The target is an acetyltransferase from Actinomycetes: MSIPERTAENGYEGRRFTSGDVPAGVESPTATYRQDGDLLWGEFAGGHARRGALTGVCAPDGTLDFAYCMVLDTGEIVSGRCHSTPETLADGRVRLHEEWERYGEHAATGVSLLEELPTATATATTATENEHEHEDEDRT

The starting design is a 65-residue minibinder: DEKEELERLLRELKKHADDPEARELIEQAEEMIEYMRRNGDPGIIQFPVYMFIRYKSIEYLRRQQ

Predicted complex (target, then binder):
Amino acid sequence: MSIPERTAENGYEGRRFTSGDVPAGVESPTATYRQDGDLLWGEFAGGHARRGALTGVCAPDGTLDFAYCMVLDTGEIVSGRCHSTPETLADGRVRLHEEWERYGEHAATGVSLLEELPTATATATTATENEHEHEDEDRT
Amino acid sequence: DEKEELERLLRELKKHADDPEARELIEQAEEMIEYMRRNGDPGIIQFPVYMFIRYKSIEYLRRQQ
């Protein structure tokens, strides 16, 4: 039985990520990560991923290891695994250095970067302090 | 290889560069190819974007025949 509370206060819970480098005019999928101690899971969609999910673990230093699967707009089903290393940016957002492997027909390995979506700076719809809440894209 | 396939499609798309639909696909393909040159094969959330651009390019070119 693992002791999940050693991850820093569920540091990934509710945080949203997308690729930091995609073609202009093409929407990239976004992912929402969830965490309960050392258990990590999440969902992603958009950018021509109809639905995706991931499940794995978060180590005490914040590194992640997970499996993922997704169905594309084309109907194709893709799965794989990923090892992610966090980097905390100057503004407190997280950048994830992914070492990924895709299984099956389009099998490959590689690296990529995810970056946390900014909190909605253009949508401080209230006084922003104790009433600020994360809305999906409101806190871009 | 995914980059080589998209490069092949780009060459065909460029034959229709006067068409606004093709110009949009050309721009998207060029950006994805540049992404792949820097990073290699598309990662988890970039792969759907790659597959979309590839699909739309194939669909467009089929309509031109």

The site is a set of target strands bearing nonpolar and aromatic side chains, among them Phe44, Tyr68, Met70 and Trp100, bordered by loops that carry Asp21 to Pro29, His48 and His106. The binder meets it with its second helix, its third helix and the loop between them. All structures and binding effects described here are computed, and none has been measured.

Step 1 changes aspartate 41 to asparagine and phenylalanine 52 to glutamate on the binder; predicted affinity increases relative to the starting design. In the binder's loop, Asn41 keeps the aspartate's contact with target Trp100, and it also touches Ala108 and hydrogen bonds to the backbone of Thr109. An amide can donate a hydrogen bond where a carboxylate cannot, which may help here. On the third helix, Glu52 lies against target His48 as the phenylalanine did. The substitutions share the credit, and both are carried forward.

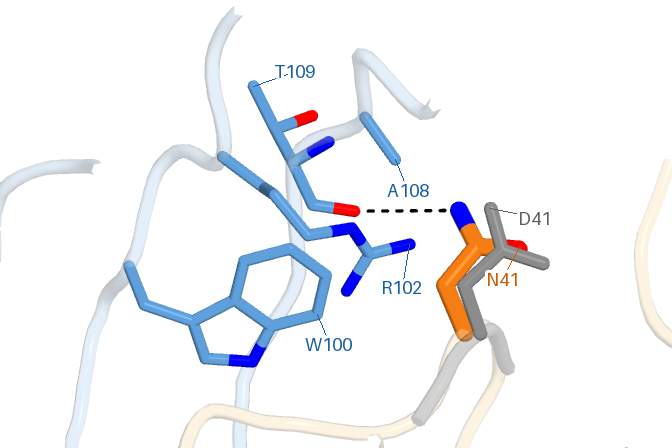
Aspartate 41 to asparagine, with the old side chain in gray, the new one in orange, and target Trp100, Arg102, Ala108 and Thr109 in blue. Each close-up shows one of several predicted models, with close polar atoms joined by dashes; the text goes by what most predictions agree on, which may be fewer bonds.

Step 2 changes glycine 43 to valine. Next to the best design so far, this variant is predicted to bind far worse. The loop glycine only grazes target Trp100, Arg102 and Ser112, and with valine no reliable arrangement of the complex emerges. There may be no room for a branched side chain, or the loop may need glycine's backbone freedom. Gly43 stays.

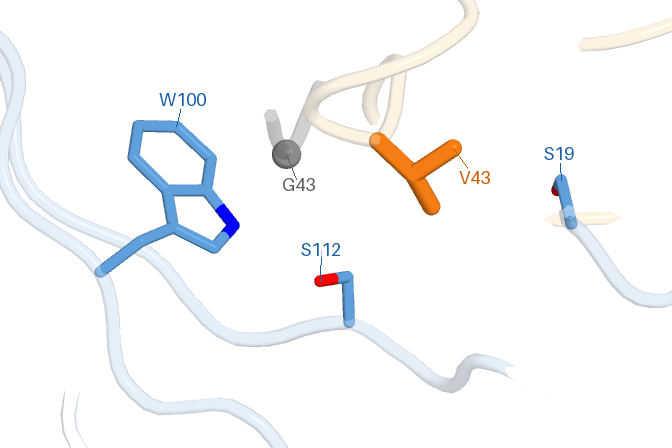
Glycine 43 to valine, with target Ser19, Trp100 and Ser112.

Step 3 changes lysine 56 to glutamate. The variant's computed affinity is on par with the best design so far. Neither side chain makes a lasting target contact from this place on the third helix, which probably explains why reversing the charge matters so little. Lys56 is retained.

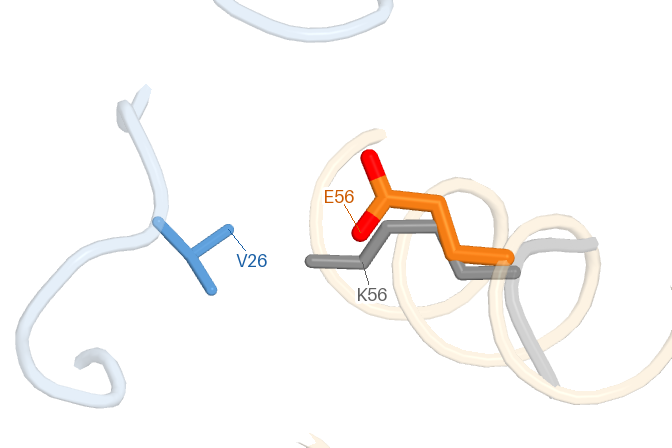
Lysine 56 to glutamate, with target Val26.

In step 4, following glutamate 27 to arginine and isoleucine 45 to phenylalanine, the binder is expected to bind more tightly. On the second helix, Arg27 hydrogen bonds to the backbone of target Ala24, whereas the glutamate had no regular partner. In the loop, Phe45 keeps the isoleucine's contacts with target Thr18, Ser19, Pro29, Phe44 and Leu114 and extends to Thr30 and Ala31, suggesting that the ring fills this patch more fully. Packing is lost between binder Ile44 and target Phe44, and between binder Gln46 and target Ser19. Either substitution could supply the gain, and both are carried forward.

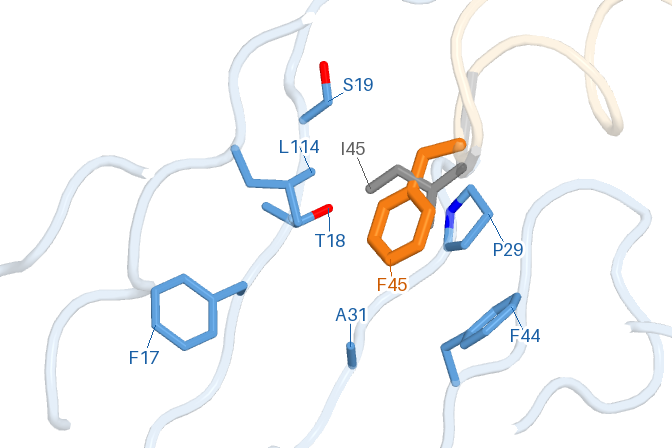
Isoleucine 45 to phenylalanine, with target Thr18, Ser19, Pro29, Ala31, Phe44 and Leu114.

Step 5 changes arginine 27 to lysine and methionine 51 to glutamate. In the modelled complex, this variant binds less favorably than the best design so far. Lys27 loses the hydrogen bond to target Ala24. On the third helix, Glu51 still touches target Leu72 but gives up His106 and brings its negative charge close to Glu76. Repulsion and lost contacts may both contribute, and neither substitution is kept.

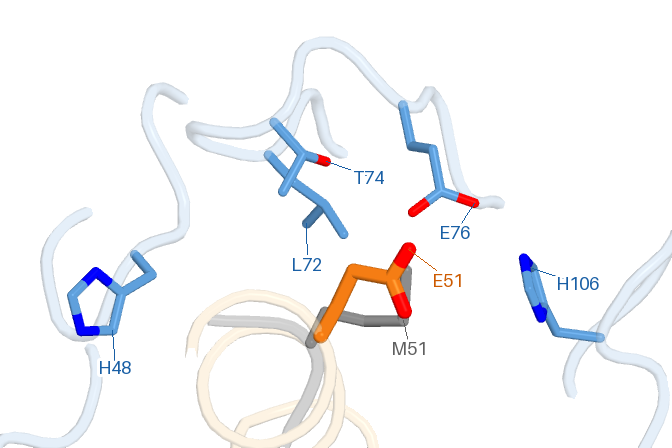
Methionine 51 to glutamate, with target Leu72, Glu76 and His106.

Step 6 changes phenylalanine 47 to lysine; predicted affinity falls sharply relative to the best design so far. Near the start of the third helix, the ring rests against target Val78, Arg102 and His106. Lysine trades that packing for contact with target Leu72 and puts a positive charge beside Arg102, a likely double penalty. New contacts from binder Gln46 and Val49 do not make up the difference, so Phe47 stays.

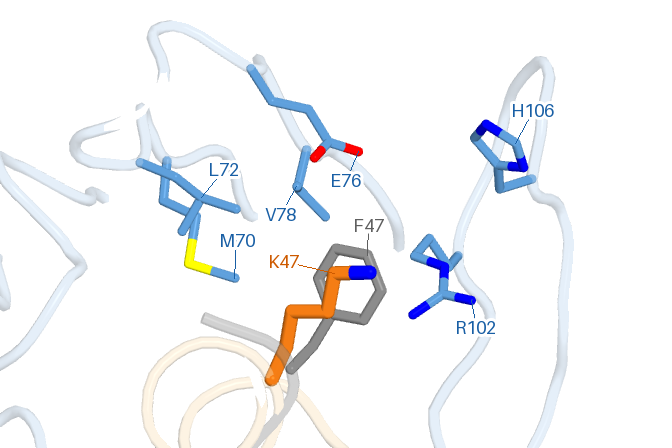
Phenylalanine 47 to lysine, with target Leu72, Val78, Arg102 and His106.

Step 7 changes valine 49 to tryptophan. Next to the best design so far, this variant is predicted to bind better. From the third helix, the valine touches target Val22 and Val26, and the broad indole covers Pro23 as well. Binder Tyr35 and Gln46 also gain hydrogen bonds to target Asp21. Fuller coverage of this target loop seems to outweigh the losses, which include hydrogen bonds to the target backbone at Gly47 and Ala24. Trp49 is carried forward.

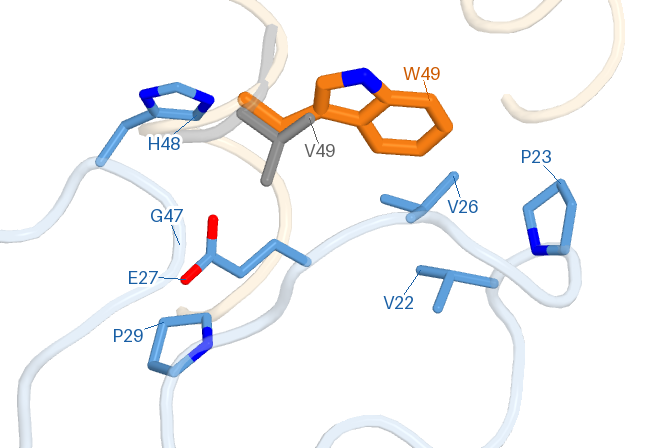
Valine 49 to tryptophan, with target Val22, Pro23, Val26 and Gly47.

Step 8 changes glutamate 2 to serine and methionine 51 to threonine. Computed affinity is level with the best design so far. Ser2, on the first helix, gives up a salt bridge to target Arg102. Thr51 keeps target Leu72 and exchanges Glu76 and His106 for Thr74. Unless the effects cancel, neither the salt bridge nor methionine's length seems essential. The pair is not adopted.

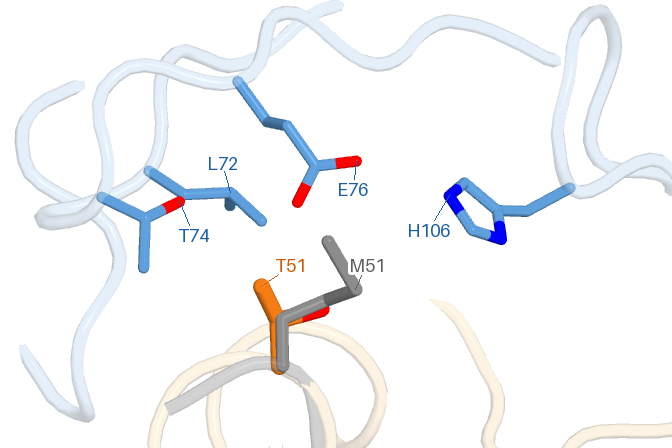
Methionine 51 to threonine, with target Leu72, Thr74, Glu76 and His106.

In step 9, following glutamine 46 to tryptophan and phenylalanine 47 to tyrosine, the binder is expected to bind less tightly. Trp46 keeps a hydrogen bond to target Ser19 and reaches Val22 and Pro23, but loses the glutamine's bond to Asp21. Binder Tyr35 loses its bond to that aspartate too, and Tyr47 lacks the phenylalanine's contact with target His106. The added bulk may disturb the polar network, though the two effects cannot be separated. Both substitutions are dropped.

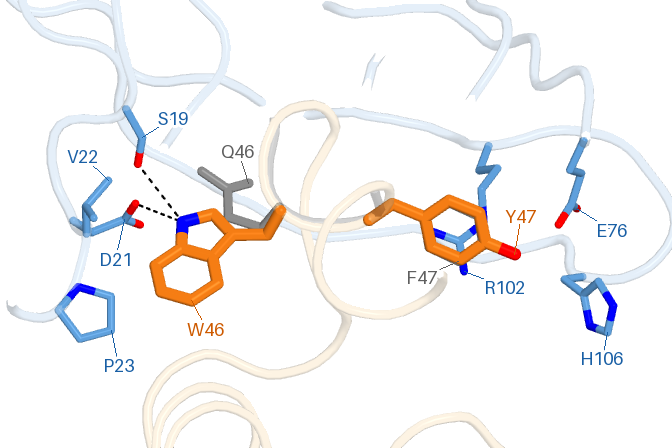
Glutamine 46 to tryptophan and phenylalanine 47 to tyrosine, with target Ser19, Asp21, Val22, Pro23, Arg102 and His106.

Step 10 changes isoleucine 44 to proline and tryptophan 49 to valine. In the modelled complex, this variant binds far less favorably than the best design so far. From the binder's loop, Ile44 reaches target Phe44, Phe66, Tyr68, Cys82 and Trp100, while the compact proline keeps only Tyr68 and Trp100. Val49 undoes the favorable substitution of step 7, and poorer filling of the aromatic cluster probably adds to that cost. Ile44 and Trp49 stay.

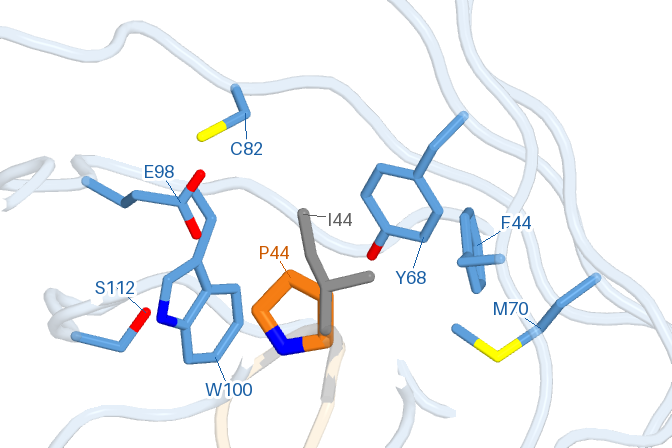
Isoleucine 44 to proline, with target Phe44, Tyr68, Cys82 and Trp100.

Step 11 changes tyrosine 35 to arginine and proline 42 to valine; predicted affinity decreases relative to the best design so far. Arg35, on the second helix, forms a salt bridge with target Asp21, and Val42 preserves the loop's backbone hydrogen bond to target Arg102. However, binder Ile44 loses target Phe66, and binder Phe45 and Gln46 lose contacts with target Ser19. The loop may sit less well, perhaps for want of proline's rigidity. Neither substitution is kept.

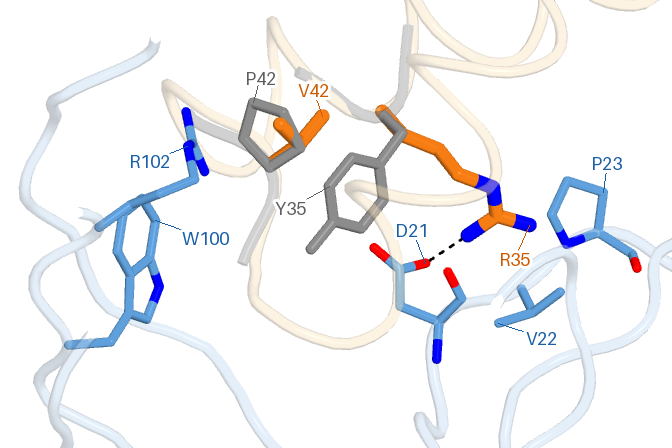
Tyrosine 35 to arginine and proline 42 to valine, with target Asp21, Val22, Pro23, Trp100 and Arg102.

Step 12 changes proline 48 to tryptophan and glutamate 52 to alanine. Next to the best design so far, this variant is predicted to bind far worse. On the third helix, Pro48 nestles against target His48, Ala49, Met70 and Leu72, and Glu52 touches the same histidine. The variant cannot be placed on the target with any certainty, so its contacts are unknown. An indole too large for the proline's space is a plausible cause. Both substitutions are dropped.

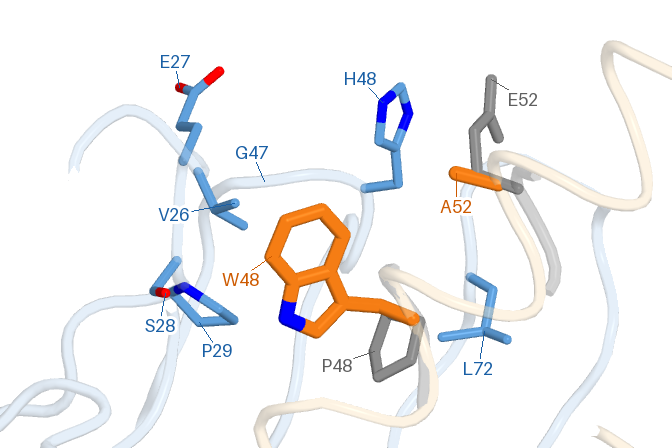
Proline 48 to tryptophan and glutamate 52 to alanine, with target Pro29, Gly47, His48 and Leu72.

Step 13 changes glutamate 52 to histidine. Computed affinity is on par with the best design so far. His52 stays against target His48, adds a hydrogen bond to it and removes a negative charge near target Asp73. These look like gains, so the contacts do not explain the unchanged result. Glu52 stays.

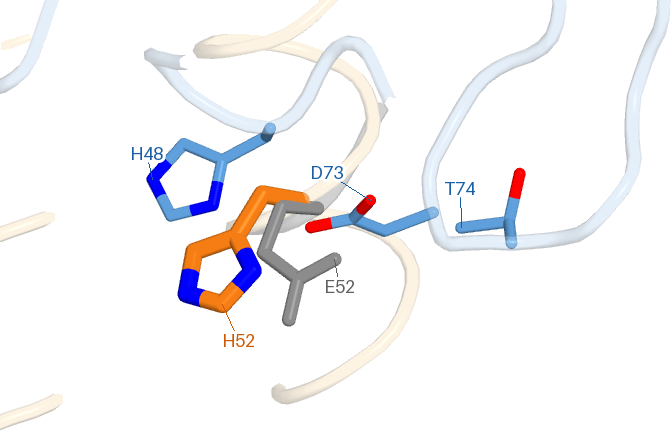
Glutamate 52 to histidine, with target His48, Asp73 and Thr74.

In step 14, following proline 48 to aspartate and tyrosine 55 to isoleucine, the binder is expected to bind far less tightly. Asp48 hydrogen bonds to the backbone of target His48 but leaves Ala49, Met70 and Leu72, a nonpolar surface that probably suits a carboxylate poorly. Farther along the helix, Ile55 loses the tyrosine's contact with target Thr74. The whole binder shifts, and its loop loses the hydrogen bonds to target Thr109 and Arg102. Neither substitution is kept.

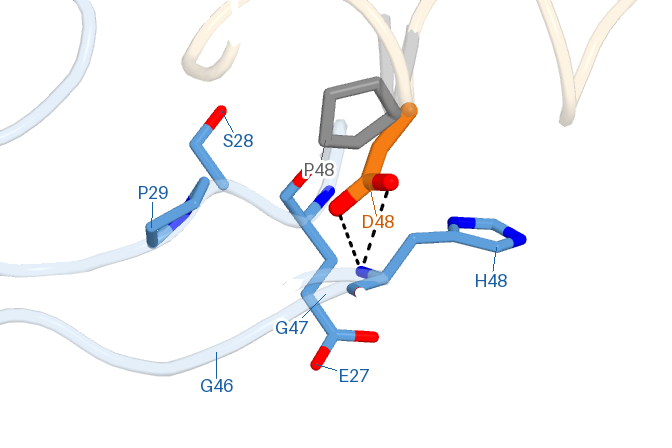
Proline 48 to aspartate, with the old binder laid onto the new pose beside target Pro29, Gly47 and His48.

Step 15 changes phenylalanine 45 to leucine and glutamate 52 to tyrosine. In the modelled complex, this variant binds about as favorably as the best design so far. Leu45 keeps target Thr18, Pro29, Phe44 and Leu114 but loses Ser19 and Ala31. Tyr52 lies against target His48 without a charge near Asp73, and binder Gln46 gains a hydrogen bond to the backbone of target Leu113. Small gains and losses may balance, and the pair is not adopted.

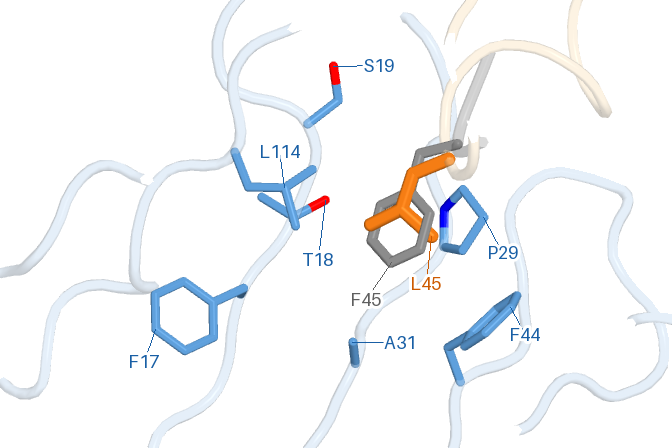
Phenylalanine 45 to leucine, with target Thr18, Ser19, Pro29, Ala31, Phe44 and Leu114.

Step 16 changes phenylalanine 45 to methionine and glutamate 52 to serine; predicted affinity roughly matches the best design so far. Met45 retains only target Pro29, Phe44 and Leu114, while Ser52 hydrogen bonds to target His48. Those nonpolar contacts may be the ones that matter most at position 45, or the serine may offset a loss. Phe45 and Glu52 stay.

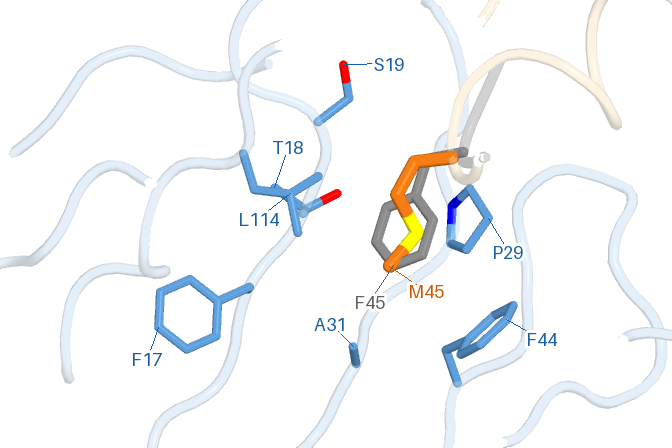
Phenylalanine 45 to methionine, with target Pro29, Phe44 and Leu114.

The best design overall is that of step 7, which carries Arg27, Asn41, Phe45, Trp49 and Glu52 and is predicted to bind far better than the start: DEKEELERLLRELKKHADDPEARELIRQAEEMIEYMRRNGNPGIFQFPWYMEIRYKSIEYLRRQQ

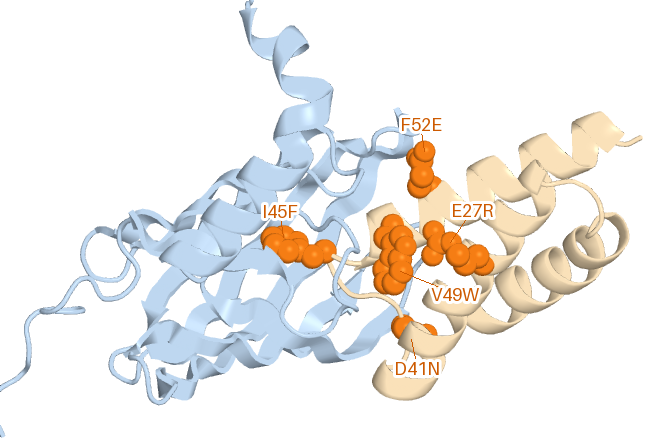
The whole final complex, with the target in pale blue, the binder in pale orange and the side chains that differ from the start as orange spheres.

For this target, the predictions favor a largely nonpolar interface carried by the binder's loop and the start of its third helix. They favor glycine at 43, isoleucine at 44 in the target's aromatic cluster, and a sizable hydrophobic residue at 45, where leucine and methionine each match phenylalanine when paired with a change at 52. On the helix, they favor phenylalanine at 47, a compact proline at 48, and tryptophan at 49 across target Val22, Pro23 and Val26. Hydrogen bonds surround this core, from binder Tyr35 and Gln46 to target Asp21, from binder Asn41 to target Thr109, and from the backbone of binder Pro42 to target Arg102. Binder positions 2, 52 and 56 appear tolerant.

The predictions argue against a branched side chain at 43 and against positive charge at 47, beside target Arg102. With less certainty, because the substitutions come in pairs, they also disfavor proline at 44, a large ring at 46, bulk or negative charge at 48, and negative charge at 51, beside target Glu76. An added salt bridge or hydrogen bond is unlikely to improve predicted binding if the core's packing is lost along the way.